Scientist: The surface this nanobody covers is mostly one helix, with hydrophobic side chains at one end and basic ones toward the other, plus nearby strands and loops. The target is a putative nucleotidyltransferase from Cyanophyceae, possibly just one domain.

Target: MNKEELKHYRSQIKSLAERYHAPNVRVFGSTVRDDNTPESDVDFLIDVSPEQTLFDLIRLTRALKELLGCEVDVAQSTVLHPIIRDEVLEQAVSLDDL

Starting nanobody: QVQLQESGGGLVQAGGSLRLSCAASGRTSGITIMGWFRQAPGKEREFVAAVIWSSGRTYNADSVKGRFTISRDNAKNTVSLQMNSLKPEDTAVYYCAAVDIHRSSSGEFDYWGQGTQVTVSS

This is the structural model for those sequences.
């Protein structure tokens, strides 16, 4: 899934994120750098919210995988691994800026 | 394809502690979350605690916050549950459970252990 293909799903991704209490959805990783393959994961970044349960995270991840037809990873901004935190936060792009 | 094996259950007096362990084996590369549920006689199974494998973020049910701590050992594909200040209400069968990102089932947790009994006497 590349950036142009992902734009097609923008509104549906926003709807799923809202349903599962996932604010500030962004994309990072190979999709943003345009070095992904058709088999690459799509990496999403979300913020943590007080209403967001573990089950919301599981359901969001599975719903995105089903919508996009590819593997999906959903990371949470405040608990990123320290080694990658600054890089991920700098490269992350909102769905509106794709 | 994934096997979960619990250990560490037993009988303990109220106010005591136990440490449960769960080891994952088999095709574990897709495991993204591991955690614990429990079921007391006559009650529905309830969530206890879980850890997201990649970030180490933990989740605890309100009934166990401050008393139970989940931790992970990435090198051994193992999670542990340290249970402190145990109460008779904590008496249950404790089940290890895991989420596999590659499974497309309707359930949230894909793999379950056989369970280990924890009994807290008054």
């Amino acid at each position: 899934m590349n950036k142009e293909e992902l734009k097609h799903y923008r509104s549906q991704i926003k709807s799923l994120a809202e349903r599962y209490h996932a604010p500030n959805v962004r994309v990072f990783g190979s999709t943003v750098r345009d070095d992904n393959t058709p088999e690459s994961d799509v990496d999403f970044l979300i913020d943590v919210s007080p209403e967001q349960t573990l089950f919301d995270l599981i359901r969001l991840t599975r719903a995105l995988k089903e919508l996009l037809g590819c593997e999906v990873d959903v990371a949470q901004s405040t608990v990123l691994h320290p080694i990658i935190r600054d890089e991920v936060l700098e490269q992350a792009v909102s769905l509106d800026d794709l | 394809q994934v096997q979960l094996q619990e250990s560490g259950g037993g009988l303990v007096q109220a106010g005591g502690s136990l440490r449960l362990s769960c080891a994952a084996s088999g095709r574990t590369s897709g495991i993204t979350i591991m955690g614990w549920f429990r079921q007391a006689p006559g009650k529905e199974r309830e969530f206890v605690a879980a850890v997201i494998w990649s970030s180490g973020r933990t989740y605890n049910a309100d009934s166990v916050k401050g008393r139970f701590t989940i931790s992970r050992d990435n090198a051994k594909n193992t999670v542990s549950l340290q249970m402190n200040s145990l109460k008779p209400e904590d008496t249950a069968v404790y089940y290890c459970a895991a989420v596999d990102i590659h499974r497309s089932s309707s359930g949230e947790f894909d793999y379950w252990g056989q369970g280990t009994q924890v009994t807290v006497s008054s």

Colleague: Nothing here is measured: the structures are predicted, and each effect on binding reflects a model's judgment of the interface. Numbering runs sequentially along each chain, without an antibody scheme. Mutations are in the binder, and each trial builds on the best design so far, the reference.

Scientist: Trial 1 makes E108N and F109W in CDR3. E108 touches target F55, forms a salt bridge with R59 and has a backbone hydrogen bond to R62. F109 rests on target L54, F55 and I58. What happens?

Colleague: A large predicted loss, with no reliable pose. Removing the charge may cost the salt bridge, and tryptophan may crowd the helix, but the two effects can't be separated.

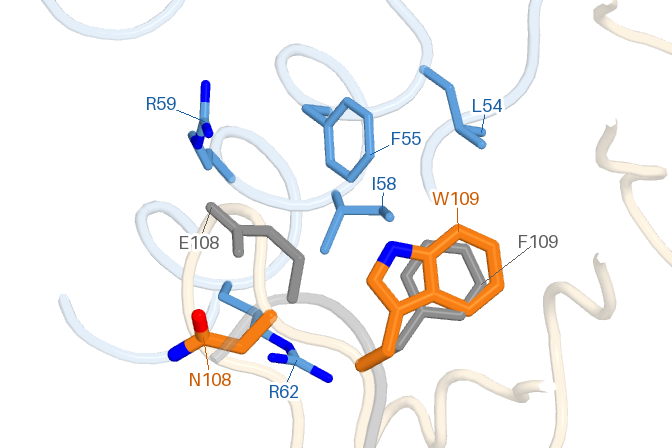
E108N and F109W overlaid on the earlier pose near target F55, R59 and R62, with old side chains gray, new ones orange and target residues blue. Dashes in these pictures mark polar contacts in a single prediction; only those that persist from model to model count as bonds in the text.

Scientist: What about I33T in CDR1 with I52T in CDR2? I33 lies against target L54 and I58, and I52 against L57.

Colleague: Computed binding goes down sharply, and the placement becomes uncertain. Threonine keeps isoleucine's branching but is smaller and polar, probably a poor cover for these hydrocarbon side chains.

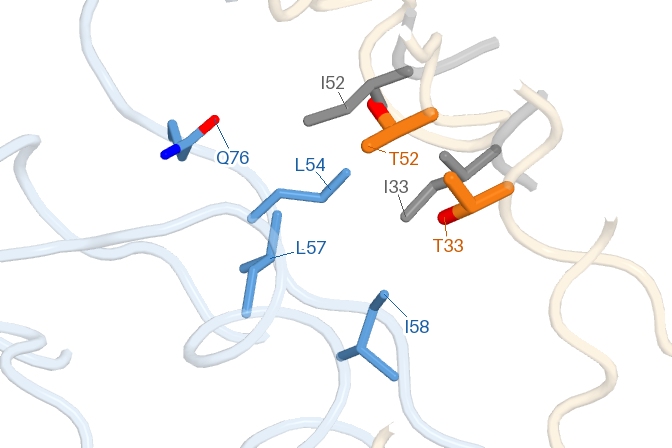
I33T and I52T beside target L54, L57 and I58.

Scientist: Trial 3 pairs E108M with F109V, at the positions facing target R59 and the hydrophobic patch around F55. Does that change things?

Colleague: It is a far poorer predicted binder, without a trustworthy pose. Methionine cannot form a salt bridge, and valine may leave much of the ring's space empty.

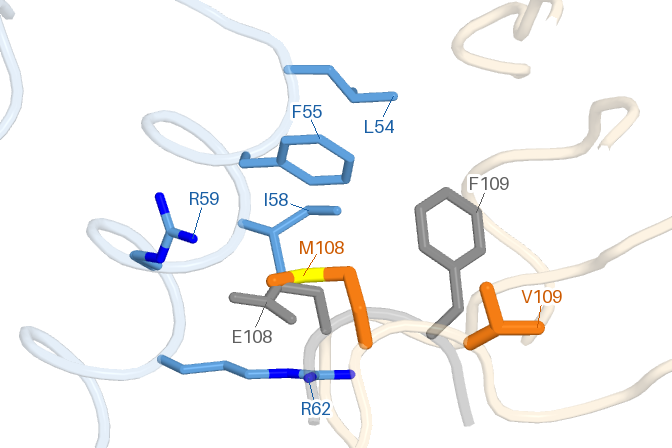
E108M and F109V near target F55, I58 and R59.

Scientist: And R57N with E108Y? R57, in CDR2, lies across target V48, Q76 and V79, while E108 pairs with R59.

Colleague: By the model, it is much less likely to bind, and no clear arrangement emerges. Asparagine may lack arginine's reach, and tyrosine offers target R59 no opposite charge.

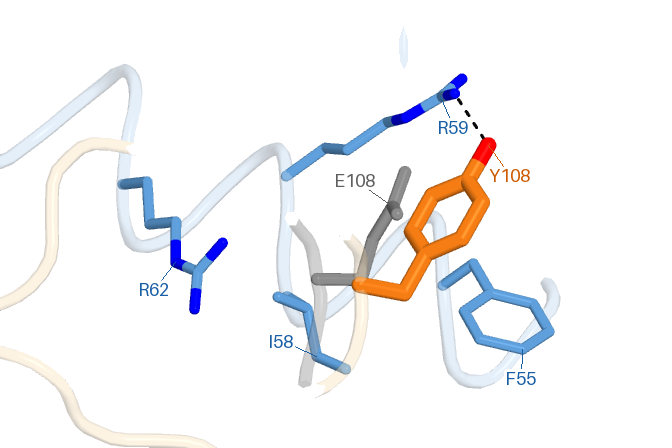
E108Y near target F55, R59 and R62.

Scientist: Trial 5 combines I33V and E108S, changing residues that meet target L54 and I58, and F55, R59 and R62, respectively. How does it fare?

Colleague: The predicted loss is large and the pose unresolved. Valine removes only one carbon, so I suspect the missing acid, though neither mutation appears alone.

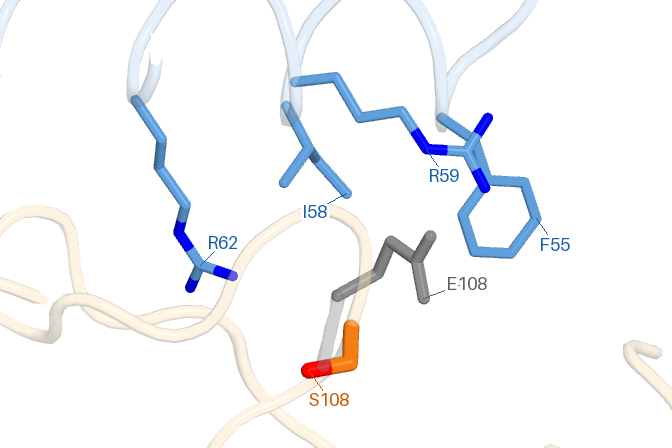
E108S beside target F55, R59 and R62.

Scientist: What do I101N and S105G do in CDR3? I101 touches target T61 and has a backbone hydrogen bond to K65. S105 only grazes R62.

Colleague: This design is more likely to bind, by the model, and becomes the reference. N101 gives up T61, keeps the K65 bond and adds a hydrogen bond to the backbone of target V72. G105 still grazes R62, and binder R103 takes over H102's backbone bond to K65. An amide may suit the target's strand backbone better than a hydrocarbon does, though glycine's flexibility could also contribute.

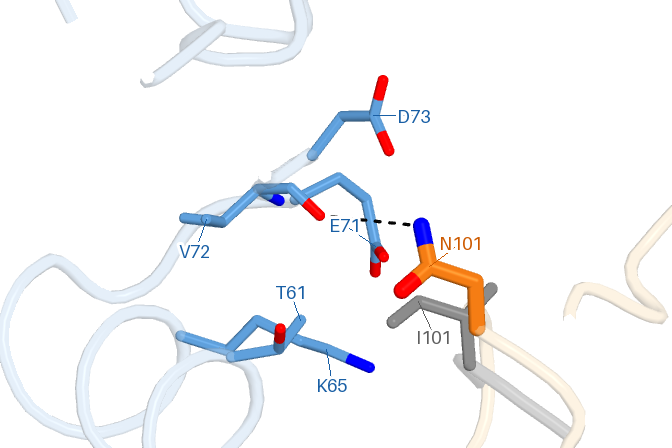
I101N near target T61, K65 and V72.

Scientist: With both carried forward, trial 7 adds Y59R and D100Y. Y59, in CDR2, rests on target L54 and hydrogen-bonds to Q76. D100, in CDR3, hardly reaches R62. The result?

Colleague: Computed binding drops steeply, with no dependable pose. Arginine may be a poor substitute for a ring against leucine, and tyrosine at 100 adds bulk while removing a charge near target R62.

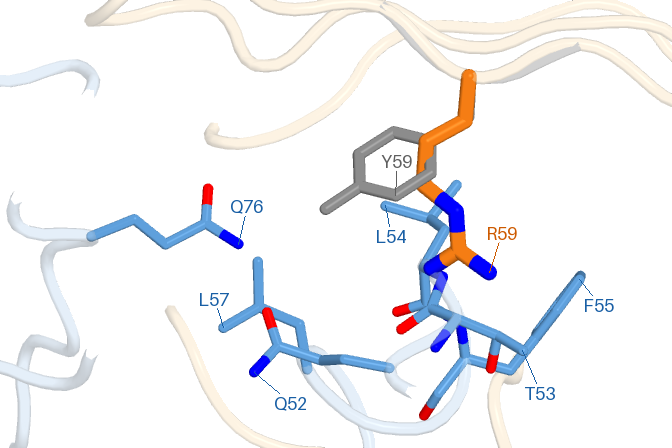
Y59R overlaid on the earlier pose near target L54 and Q76.

Scientist: How about G105I and F109L? G105 brushes target R62, and F109 covers the patch around F55 and I58.

Colleague: A much poorer predicted binder, which the model can't place confidently. Leucine is hydrophobic but lacks a flat aromatic face, and isoleucine could restrict the loop's shape.

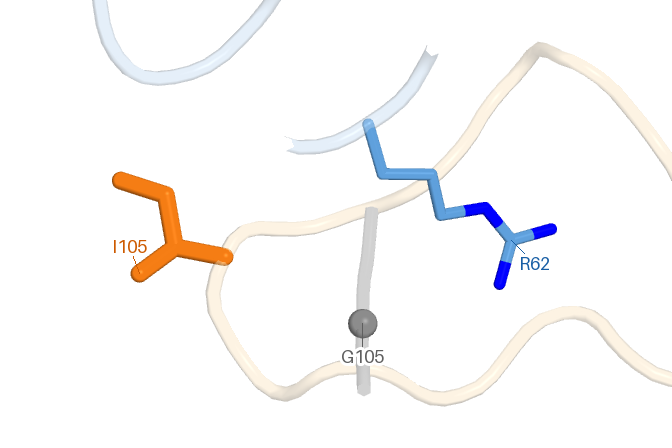
G105I overlaid on the earlier pose beside target R62.

Scientist: Trial 9 makes H102Y and R103F in CDR3. H102 skims target K65 and E71, and R103 has that backbone bond to K65. What follows?

Colleague: A large predicted loss, and the binder shifts. Y102 only skims E71, and F103 makes no lasting contact. Binder I52 leaves target L57, and N101 loses its bond to V72. The new rings may reshape the loop, with effects across the interface.

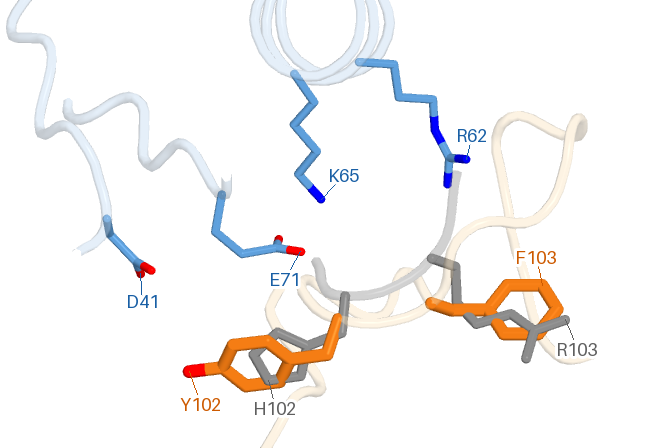
H102Y and R103F near target K65 and E71.

Scientist: And Y59M with V99L? Y59 meets target L54 and Q76, while V99, in CDR3, sits against I58.

Colleague: The model finds it far less likely to bind and gives no firm pose. Methionine lacks tyrosine's ring and hydroxyl, and leucine may overfill the space beside I58.

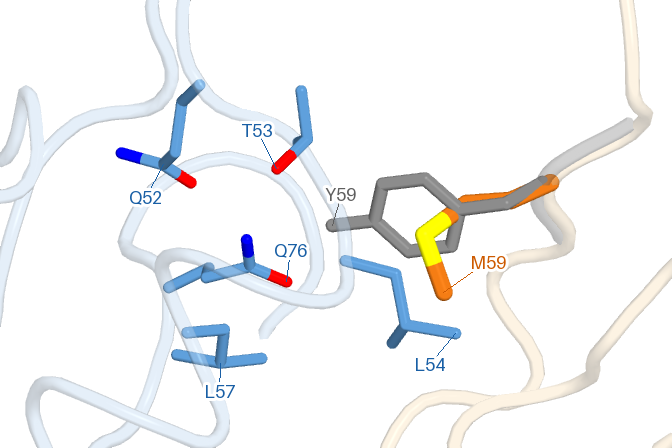
Y59M overlaid on the earlier pose near target L54 and Q76.

Scientist: Trial 11 joins I33Y to F109L, both at positions facing the hydrophobic stretch around target I58. What is predicted?

Colleague: Computed binding falls a long way, leaving the pose in doubt. Tyrosine may be too bulky at 33. F109L is shared with trial 8, which casts suspicion on it without isolating it.

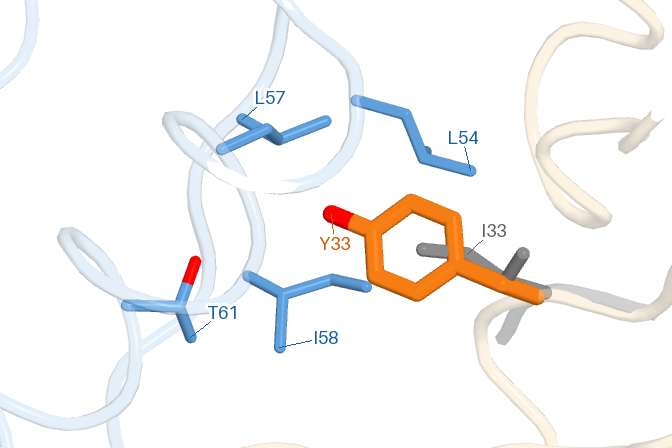
I33Y overlaid on the earlier pose near target L54 and I58.

Scientist: What about Y59F and D110H? Y59's hydrogen bond goes to target Q76, and D110, in CDR3, forms a salt bridge with R62.

Colleague: It is a far poorer predicted binder. F59 lies against target T53, L54 and L57 without the Q76 bond, and H110 holds no steady contact. Binder R57 trades target V79 for a hydrogen bond to Q52, E108 gains I58, and I52 loses L57. The added packing apparently fails to make up for the lost interactions.

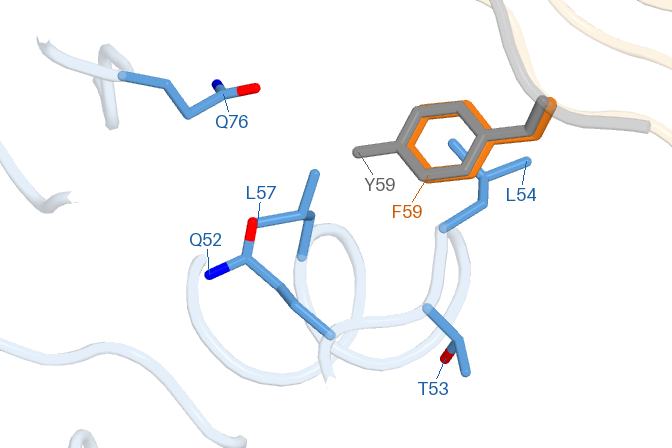
Y59F among target T53, L54, L57 and Q76.

Scientist: Trial 13 has S106Y and D110F, both in CDR3. S106 has no stable target contact, and D110 pairs with R62. How does that go?

Colleague: The predicted loss is severe, with no convincing pose. Like histidine, phenylalanine at 110 removes the negative charge facing R62, a plausible cause. Tyrosine's share is unclear.

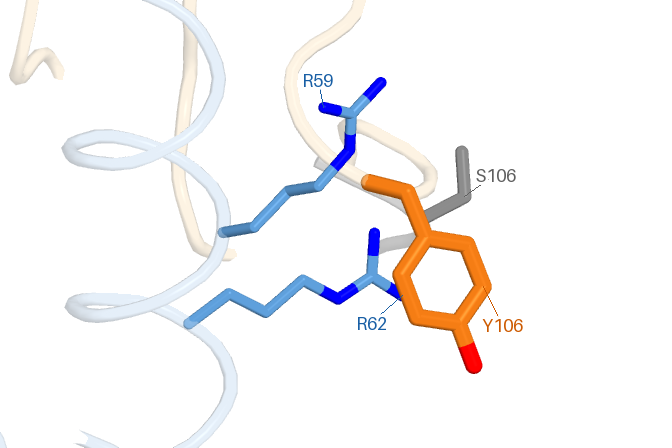
S106Y near target R59 and R62.

Scientist: And S55P with F109T? S55, in CDR2, touches target V79, and F109 leans on F55 and I58.

Colleague: Much less likely to bind, by the model, which can't settle on a placement. Proline could distort CDR2, and threonine puts a small polar group against a hydrophobic surface.

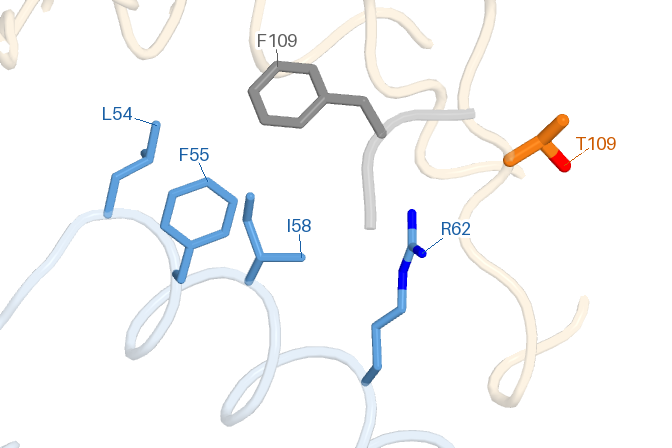
F109T overlaid on the earlier pose near target L54, F55 and I58.

Scientist: Trial 15 makes Y59L and E108Q. Y59 contacts target L54 and Q76. In this reference, E108 shows only its backbone bond to R62. What comes out?

Colleague: Computed binding goes far down, without a reliable pose. Leucine cannot hydrogen-bond to Q76. Glutamine could keep a backbone bond, so the contacts don't explain any cost at 108, though charge may still matter near the target's arginines.

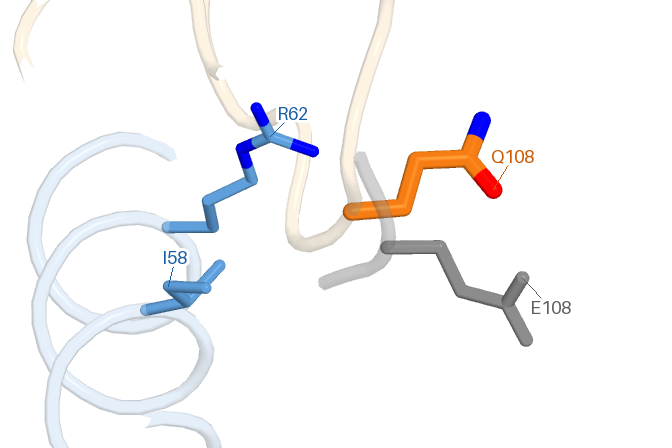
E108Q overlaid on the earlier pose near target I58 and R62.

Scientist: How do Y59G and S106W fare? Y59 covers target L54 and bonds to Q76, while S106 has no steady partner.

Colleague: They give a large predicted loss and an uncertain pose. Glycine removes the entire side chain at 59, and the loop may have no room for tryptophan.

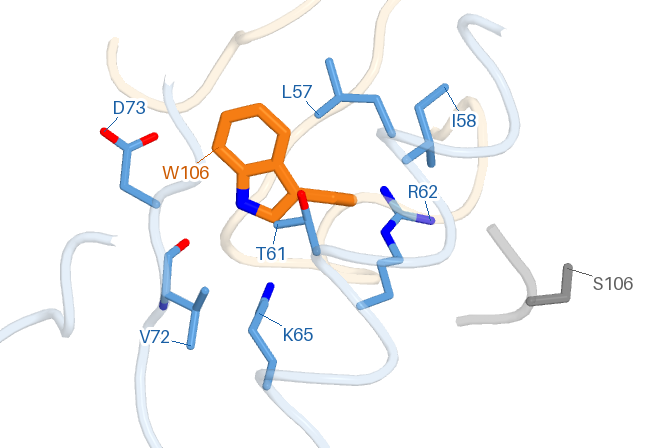
S106W overlaid on the earlier pose near target T61, R62 and K65.

Scientist: Trial 17 combines G107E and E108D in CDR3. G107 just brushes target R62, and E108 has its backbone bond there. What happens?

Colleague: It is a better predicted binder and becomes the reference. E107 makes a backbone hydrogen bond to R62. D108 keeps its own and recovers the F55 contact and R59 salt bridge of the starting design. The shorter acid may fit this loop better, and extra negative charge may suit the basic surface, but neither mutation gets sole credit.

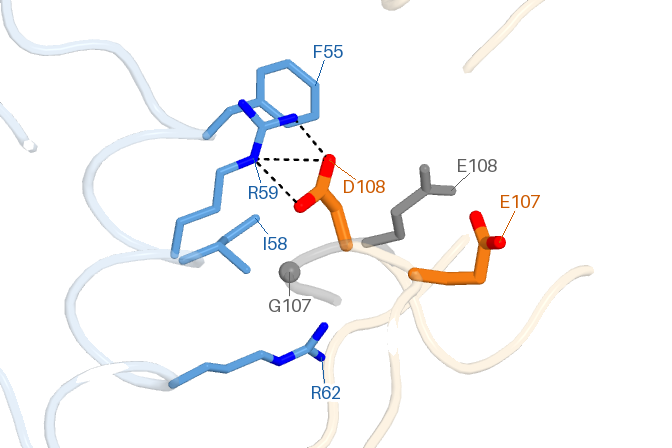
G107E and E108D near target F55, R59 and R62.

Scientist: From there, what about E107W and D108E? Both old residues have backbone bonds to target R62, and D108 also meets F55 and R59.

Colleague: Computed binding drops heavily, and the pose is unclear. Glutamate at 108 is tolerated in earlier references, so tryptophan's bulk is the likelier problem, although undoing E108D may add to it.

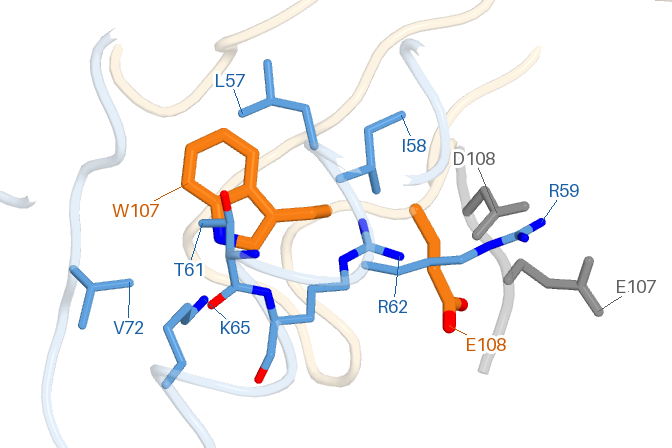
E107W and D108E overlaid on the earlier pose near target R59 and R62.

Scientist: Trial 19 makes N101M and F109G. N101 hydrogen-bonds to target K65 and V72, and F109 rests on F55 and I58. The outcome?

Colleague: A far poorer predicted binder, with no credible pose. Methionine can't replace the amide's bond to V72, and glycine probably leaves a gap over the helix.

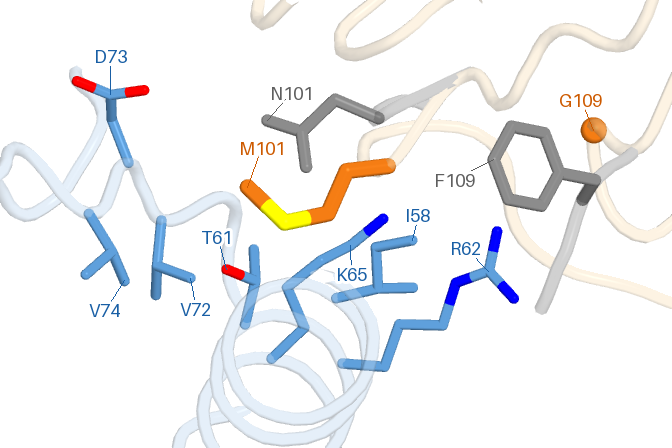
N101M and F109G overlaid on the earlier pose near target I58, K65 and V72.

Scientist: Which design comes out best overall?

Colleague: The one from trial 17, carrying I101N, S105G, G107E and E108D. It is a far better predicted binder than the start, though confidence in its interface is only moderate.

Final nanobody: QVQLQESGGGLVQAGGSLRLSCAASGRTSGITIMGWFRQAPGKEREFVAAVIWSSGRTYNADSVKGRFTISRDNAKNTVSLQMNSLKPEDTAVYYCAAVDNHRSGSEDFDYWGQGTQVTVSS

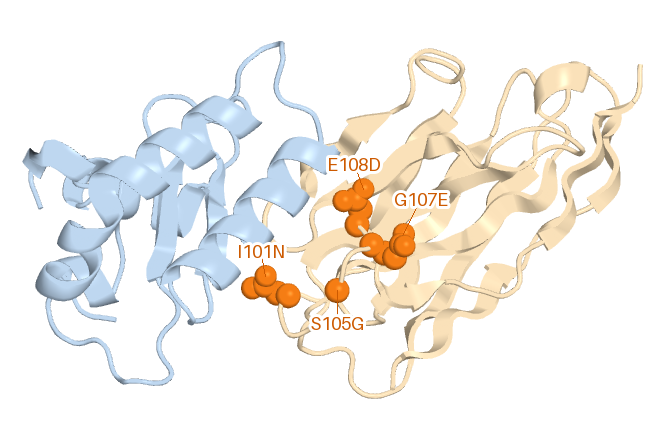
The whole final complex, with the target pale blue, the binder pale orange and side chains that differ from the start as orange spheres.

Scientist: So what does this target want from a binder?

Colleague: Because the mutations come in pairs, preferences at single positions are inferences. The predictions favor close-fitting hydrophobic cover for target L54, F55, L57 and I58, supplied by binder I33, I52, V99, F109 and the unchanged framework residues F37 and F47. They favor acids facing the arginines, with D108 toward target R59, D110 toward R62 and E107 alongside. At the edges, binder Y59 offers a ring to L54 and a hydroxyl to Q76, N101 offers an amide to the V72 backbone, and S55 and R57 cover V79.

The predictions argue against replacing F109 or Y59, even with similar residues, against neutral side chains at 108 or 110, and against adding bulky aromatics to CDR3.